The target was a PIN domain-containing protein from Candidatus Shapirobacteria.

Target sequence: MPENKIILLDTMIVGGLFALNKKGNKIEENKTEWKRAVIKIVNIFENKRLLAPPSVCFELMCWDKNWHKFVTEKSRSVFNYSSEPISNETLQIASKFAYTCGESFGETNEIKYKLKSMDPITAAYAINHKYYILTENEKYFPESFFKIVSIEKLILFGKDGKKYRRFLYLLESN

Starting minibinder sequence: MTIIEQVDHFRGLISLLYDSLTPDEKREFARIERKYAKAKAAGDMEALERVRAEAHSLLNRVLAR

Predicted starting complex, target first:
Amino acid sequence: MPENKIILLDTMIVGGLFALNKKGNKIEENKTEWKRAVIKIVNIFENKRLLAPPSVCFELMCWDKNWHKFVTEKSRSVFNYSSEPISNETLQIASKFAYTCGESFGETNEIKYKLKSMDPITAAYAINHKYYILTENEKYFPESFFKIVSIEKLILFGKDGKKYRRFLYLLESN
Amino acid sequence: MTIIEQVDHFRGLISLLYDSLTPDEKREFARIERKYAKAKAAGDMEALERVRAEAHSLLNRVLAR
């Protein structure tokens, strides 16, 4: 395994590092537990290998208008941000990926999902650059494009004592 | 990574966990921060290595409990 290979962080991973979620705090049962779990996984890797691609940066900035200023200064020591524009080649790969993923999920709402999700662009960025992806949502990265390199099972406890399981997947493009 | 980058990596991760640190751990982190500032200002590489080890140790202990 190339030790200098870049690992793209998906939006939920970066959000976990900063106790953010897609819809405020409604989804996350124990922000401290999830944050600890994500920090454990991220601590395995050197910060120079960890990269938030432009697609992920955009989503996080949409979640919290002050996030980009605060997180950028805090995150320099933990992971990197990409400032490179998304090329036409990356967009072409993203389009092919999104149609393939749409076939896997059926057609009724997939176009709407593709338009609301940055996952196809993140996937295309990884495919184009030969980067790993660290993600919770392996189902959006089908086997025709990615293989699972490792799985980390995380056991978290909510406020009510209920046990919740989460999985982090390290993916490699074919 | 340089020694500064390694120290900053561990400091960053501990900082993200700050609200979950015990009072003793918070005091330890504050001491590490002071030692880092002094070592960095002096360009003292041996002190920076000791700070890295202290930060790494604190982070791993926090994550293990």

No experiment stands behind these structures or binding outcomes; all were computed predictions.

The L17F+N60Q form of the binder was predicted to grip the target less tightly than the starting sequence, which remained the template, the best design so far. Both side chains grew, in helices 1 and 3 respectively, but neither binder could be placed reliably on the target, so no contacts explained the loss.

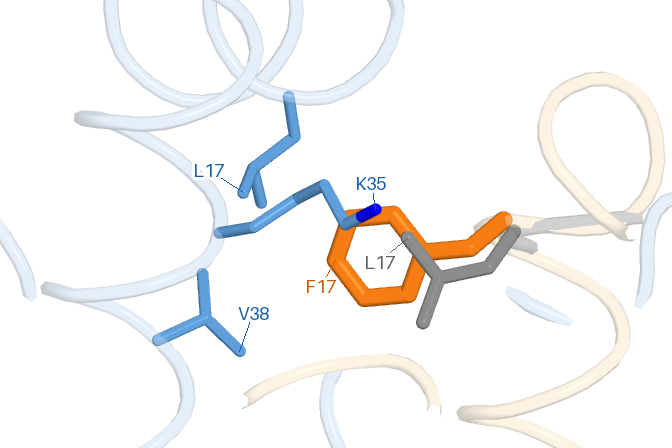
L17F near target L17, K35 and V38, with the old binder laid onto the new pose (old side chain gray, new orange, target residues blue). Here and below, any dashes link polar atoms that lie close in one sampled model; the text goes by what most predictions agree on, which may be fewer bonds.

The binder bearing V62L+L63K was expected to engage the target about as tightly as the template. Helix 3 traded a hydrophobic side chain for a charged one at position 63, but the binding geometry remained uncertain, and the pair was dropped.

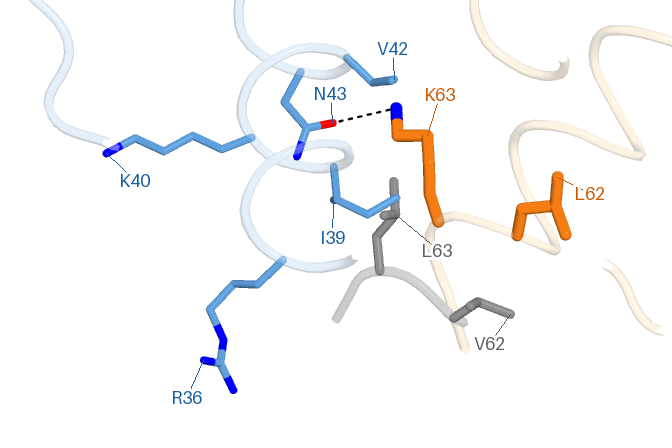
V62L and L63K with target R36, I39, K40, V42 and N43.

For H9F+S15D, the predicted result was a gain in binding, and this design became the template. Helix 1 now had a defined place: its F9 rested against target V42, N43, E46 and L50, while its D15 grazed target R76. A phenylalanine ring plausibly suited that partly hydrophobic patch better than the more polar histidine, though neither substitution was tested alone.

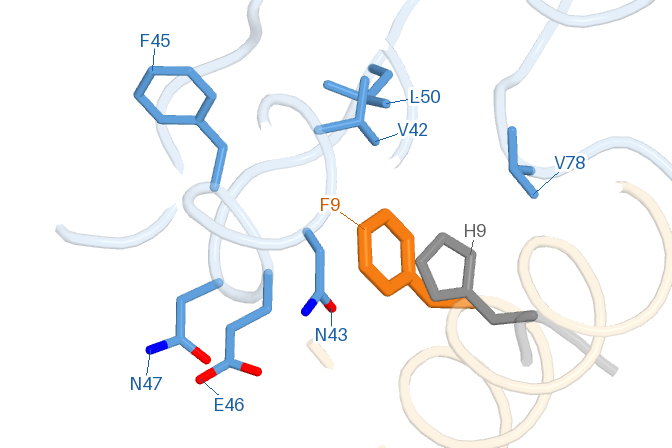
H9F among target V42, N43, E46, L50 and V78.

With Q6R+V51T, the modelled interaction was undermined, and the template stood. Neither binder Q6 in helix 1 nor V51 in helix 3 had held a steady contact, yet the variant lost its defined placement. The contacts did not reveal which substitution was responsible.

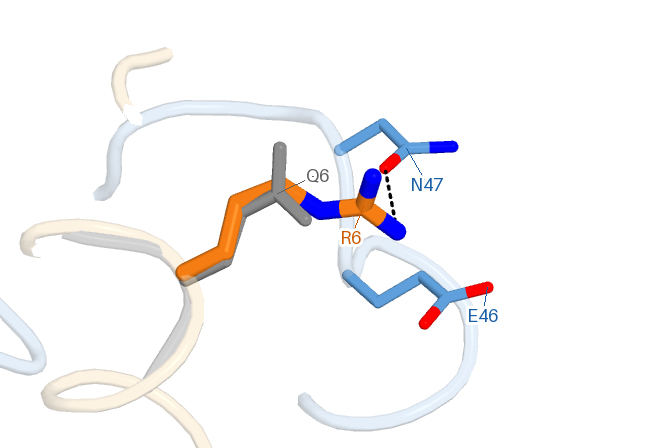
Q6R with target E46 and N47.

The L13M form was predicted to grip far less tightly and was discarded. Binder L13, in helix 1, had nestled against target I39, V42, N43 and V78; with methionine, no reliable complex emerged. Both side chains are hydrophobic, so this patch probably favored leucine's branched shape over a longer, more flexible chain.

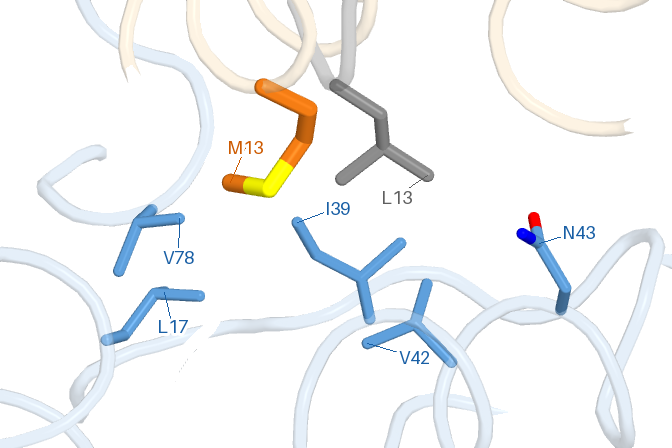
L13M among target L17, I39, V42, N43 and V78.

The binder bearing E5W+L16E engaged the target less tightly in the prediction and was set aside. In helix 1, E5 had only brushed target R49, whereas L16 had lain against target L17, F18, I39 and V78 and made a backbone hydrogen bond to target K35. The variant's placement was uncertain. Putting a carboxylate against hydrophobic residues was a likely cost, although the tryptophan may have contributed.

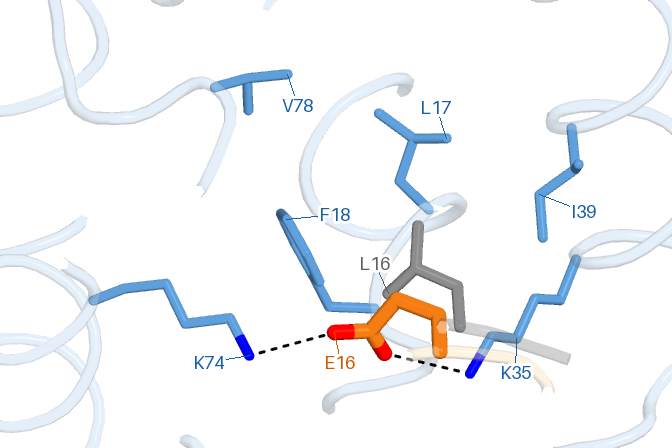
L16E with target L17, F18, K35, I39, K74 and V78.

For N60K, the computed result was a large loss of binding, leaving the template unchanged. Binder N60 in helix 3 had hydrogen-bonded to target N43, and the lysine variant found no dependable fit. Its extra length or positive charge may have been hard to accommodate where a short, neutral amide had sat.

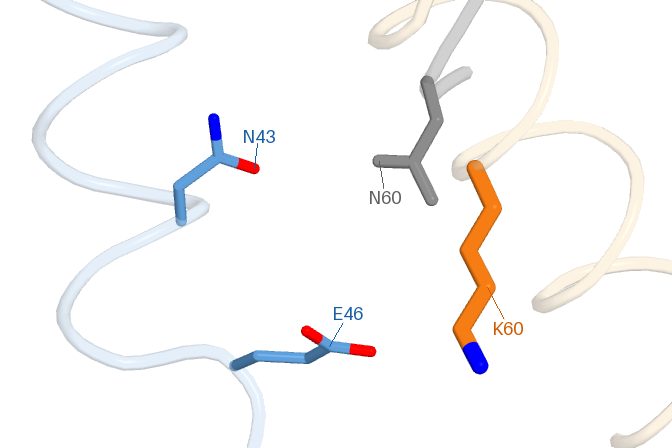
N60K with target N43 and E46.

Due to L21M+V51T, the predicted interaction was undermined, and the pair was not kept. Binder L21, in a loop, and V51 had no persistent target contacts, yet the complex became uncertain. An indirect effect through the binder's own fold was possible.

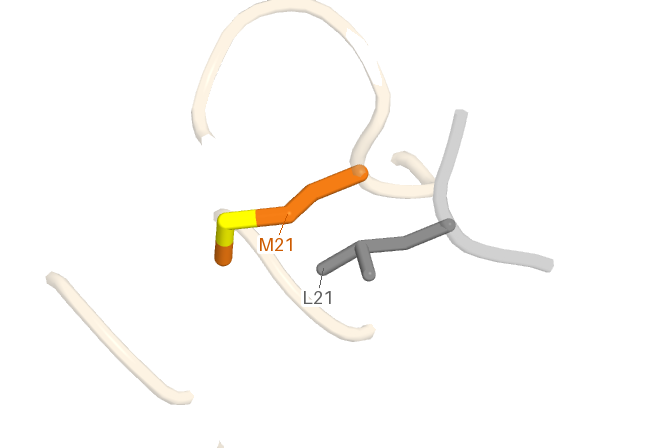
L21M, with no target residue close enough to draw.

The A30D+L58F form was predicted to grip the target far more tightly and became the template. Neither position, in helices 2 and 3 respectively, touched the target steadily before or after. Elsewhere, binder F9 gained a contact with target V78 while binder L16 lost its own. That shift hardly explained so large a gain, though it suggested that helix 1 had settled differently.

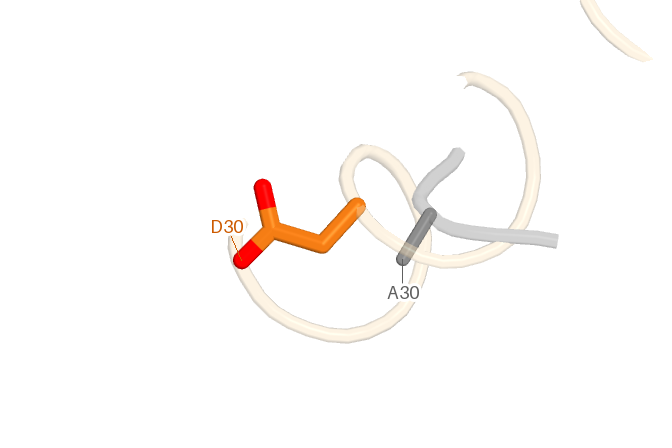
A30D, with no target residue within drawing range.

The binder bearing N60S+R65L was expected to engage the target about as tightly as the template, which stayed. Serine lost the hydrogen bond to target N43. Binder R65, the terminal residue, had made a backbone hydrogen bond to target R36 despite their like charges; leucine instead leaned on target K40. Binder E5, F9 and H56 also lost contacts with target R49, L50 and E46, respectively. New packing and reduced repulsion may have offset these losses, and the bond to N43 appeared dispensable here.

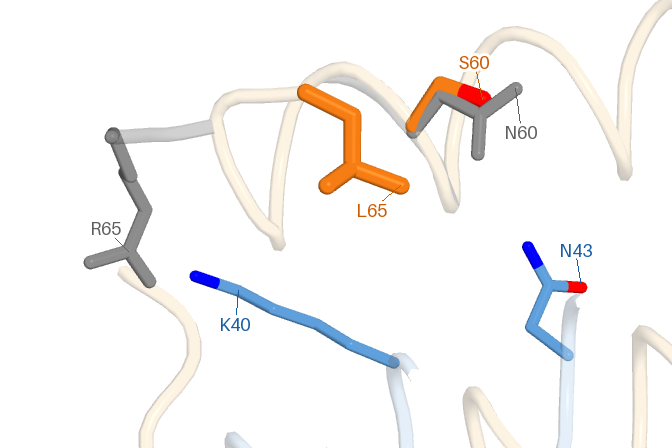
N60S and R65L with target K40 and N43, the old binder laid onto the new pose.

For E33I+R65K, the predicted result was a loss relative to the template, and both were dropped. Isoleucine removed the salt bridge between binder E33 in helix 2 and target K74. Lysine kept the terminal positive charge but only grazed target R36, without the backbone hydrogen bond. Either loss could have mattered.

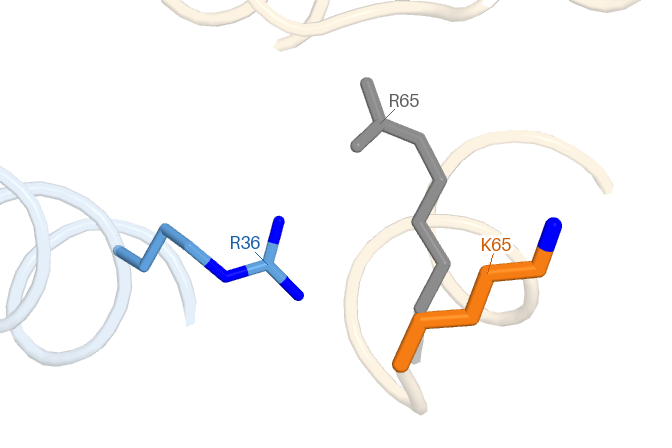
R65K with target R36.

With G12Y+L13M, the modelled interaction was severely undermined, and the template stood. In helix 1, G12 had skimmed target K74, S75, S77 and V78, while L13 had pressed against target I39, N43 and V78. The variant could not be placed reliably. Tyrosine may have crowded a close approach, but L13M alone had already been very costly on an earlier template.

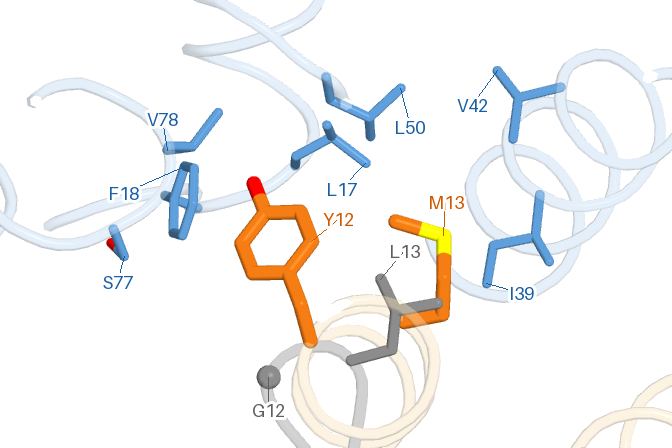
G12Y and L13M among target L17, F18, I39, V42, L50, S77 and V78.

The Q6R form was predicted to grip more tightly and became the template. Glutamine had only brushed target N47; arginine hydrogen-bonded to it and formed a salt bridge with target E46. Its reach and positive charge apparently outweighed the loss of binder F9's contact with target L50 and binder H56's hydrogen bond to target E46. This cast suspicion on V51T in the earlier pairing, although the template had since changed.

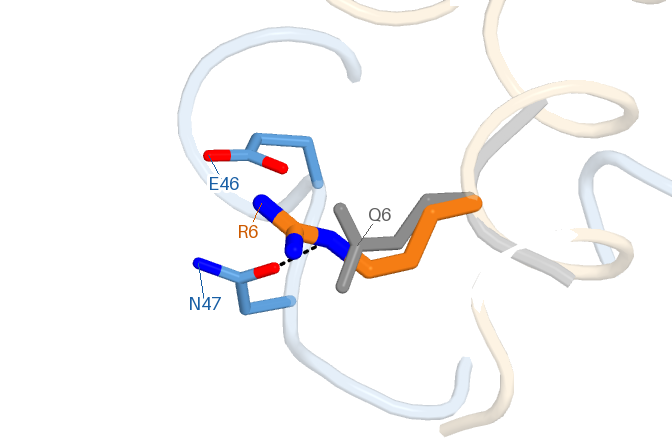
Q6R beside target E46 and N47.

The binder bearing L21M+V51T, now built on this template, was predicted to engage the target far less tightly and was rejected. Again, neither original residue had a steady target partner, and again the variant lacked a defined placement, so the contacts offered no explanation.

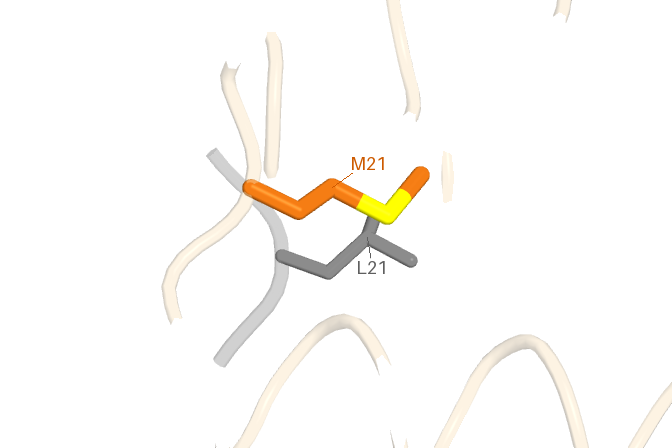
L21M, with no target residue near enough to show.

For V51T alone, the computed result was a large loss of binding, so valine stayed. It had made no lasting target contact, yet replacing it sufficed to leave the complex uncertain. Threonine has nearly the same shape but swaps a methyl for a hydroxyl, which may have disturbed hydrophobic packing within the binder. V51T could thus have accounted for the losses in its earlier pairings, leaving the effect of L21M unknown.

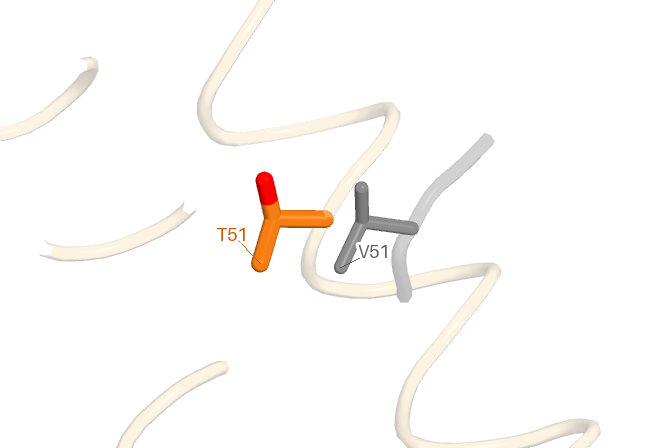
V51T, with no target residue close enough to draw.

Due to E33M+A64F, the predicted interaction was undermined, and neither was retained. Binder E33 no longer had a steady target contact in this template, and methionine gained none. In helix 3, A64 had grazed target R36; phenylalanine lay against target K40, while binder R65 lost its backbone hydrogen bond to target R36. The ring may have displaced the binder's end, though a cost from methionine was not excluded.

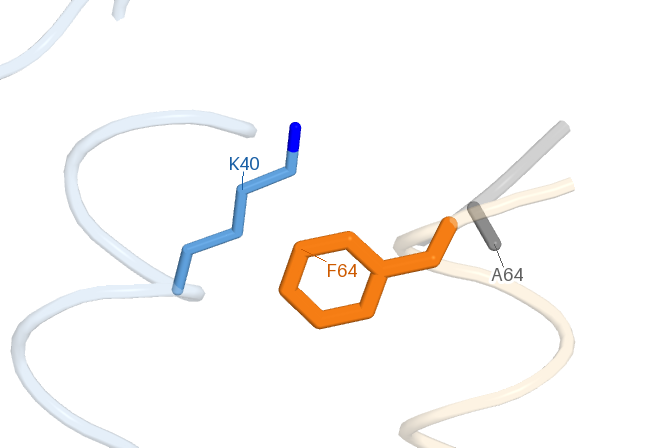
A64F with target K40.

The F9L+R11N form was predicted to grip far less tightly and was discarded. In helix 1, F9 had covered target V42, N43, E46 and V78, while R11 had no stable target partner. The variant had no trustworthy placement. Losing the broad aromatic ring was the likelier cause, but the two substitutions were not separated.

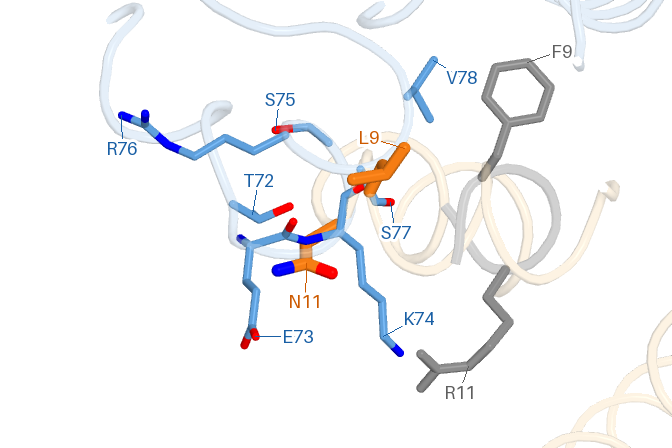
F9L and R11N with target T72 through V78, the variant laid onto the earlier design's pose.

The best design overall carried Q6R+H9F+S15D+A30D+L58F. It was predicted to bind far better than the start, with a confidently modelled interface.

Final sequence: MTIIERVDFFRGLIDLLYDSLTPDEKREFDRIERKYAKAKAAGDMEALERVRAEAHSFLNRVLAR

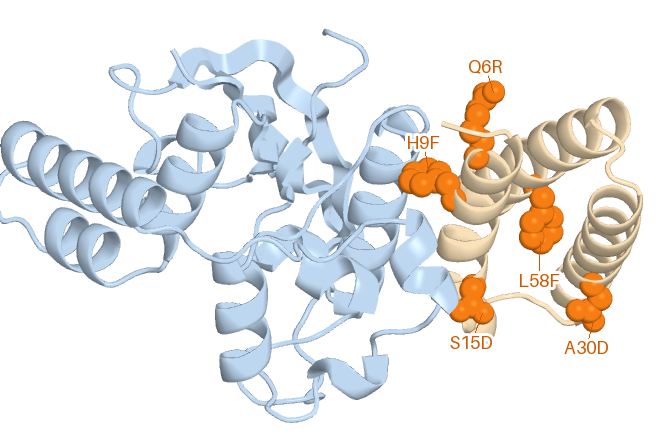
The whole final complex, with the target pale blue, the binder pale orange and side chains differing from the start as orange spheres.

The predictions favored a binder whose helix 1 presented a closely fitted hydrophobic face: aromatic F9 and branched L13 against target V42, N43 and V78, binder L16 against target L17 and F18, and binder L17 against target I39. Complementary charges bordered this face, with binder E5, R6 and D15 pairing with target R49, E46 and K74, respectively; of these, only R6 was tested alone. The binder's far end added a short polar residue at position 60 beside target N43, L63 against target I39 and K40, and backbone hydrogen bonds from positions 62, 63 and 65 to target R36. Away from the interface, the predictions favored keeping binder V51 and the A30D+L58F pair.

They disfavored methionine at binder position 13, lysine at 60 and threonine at 51. Less certainly, because the evidence came from paired substitutions, they also argued against a smaller side chain at 9, negative charge at 16, and bulky rings at 12 or 64.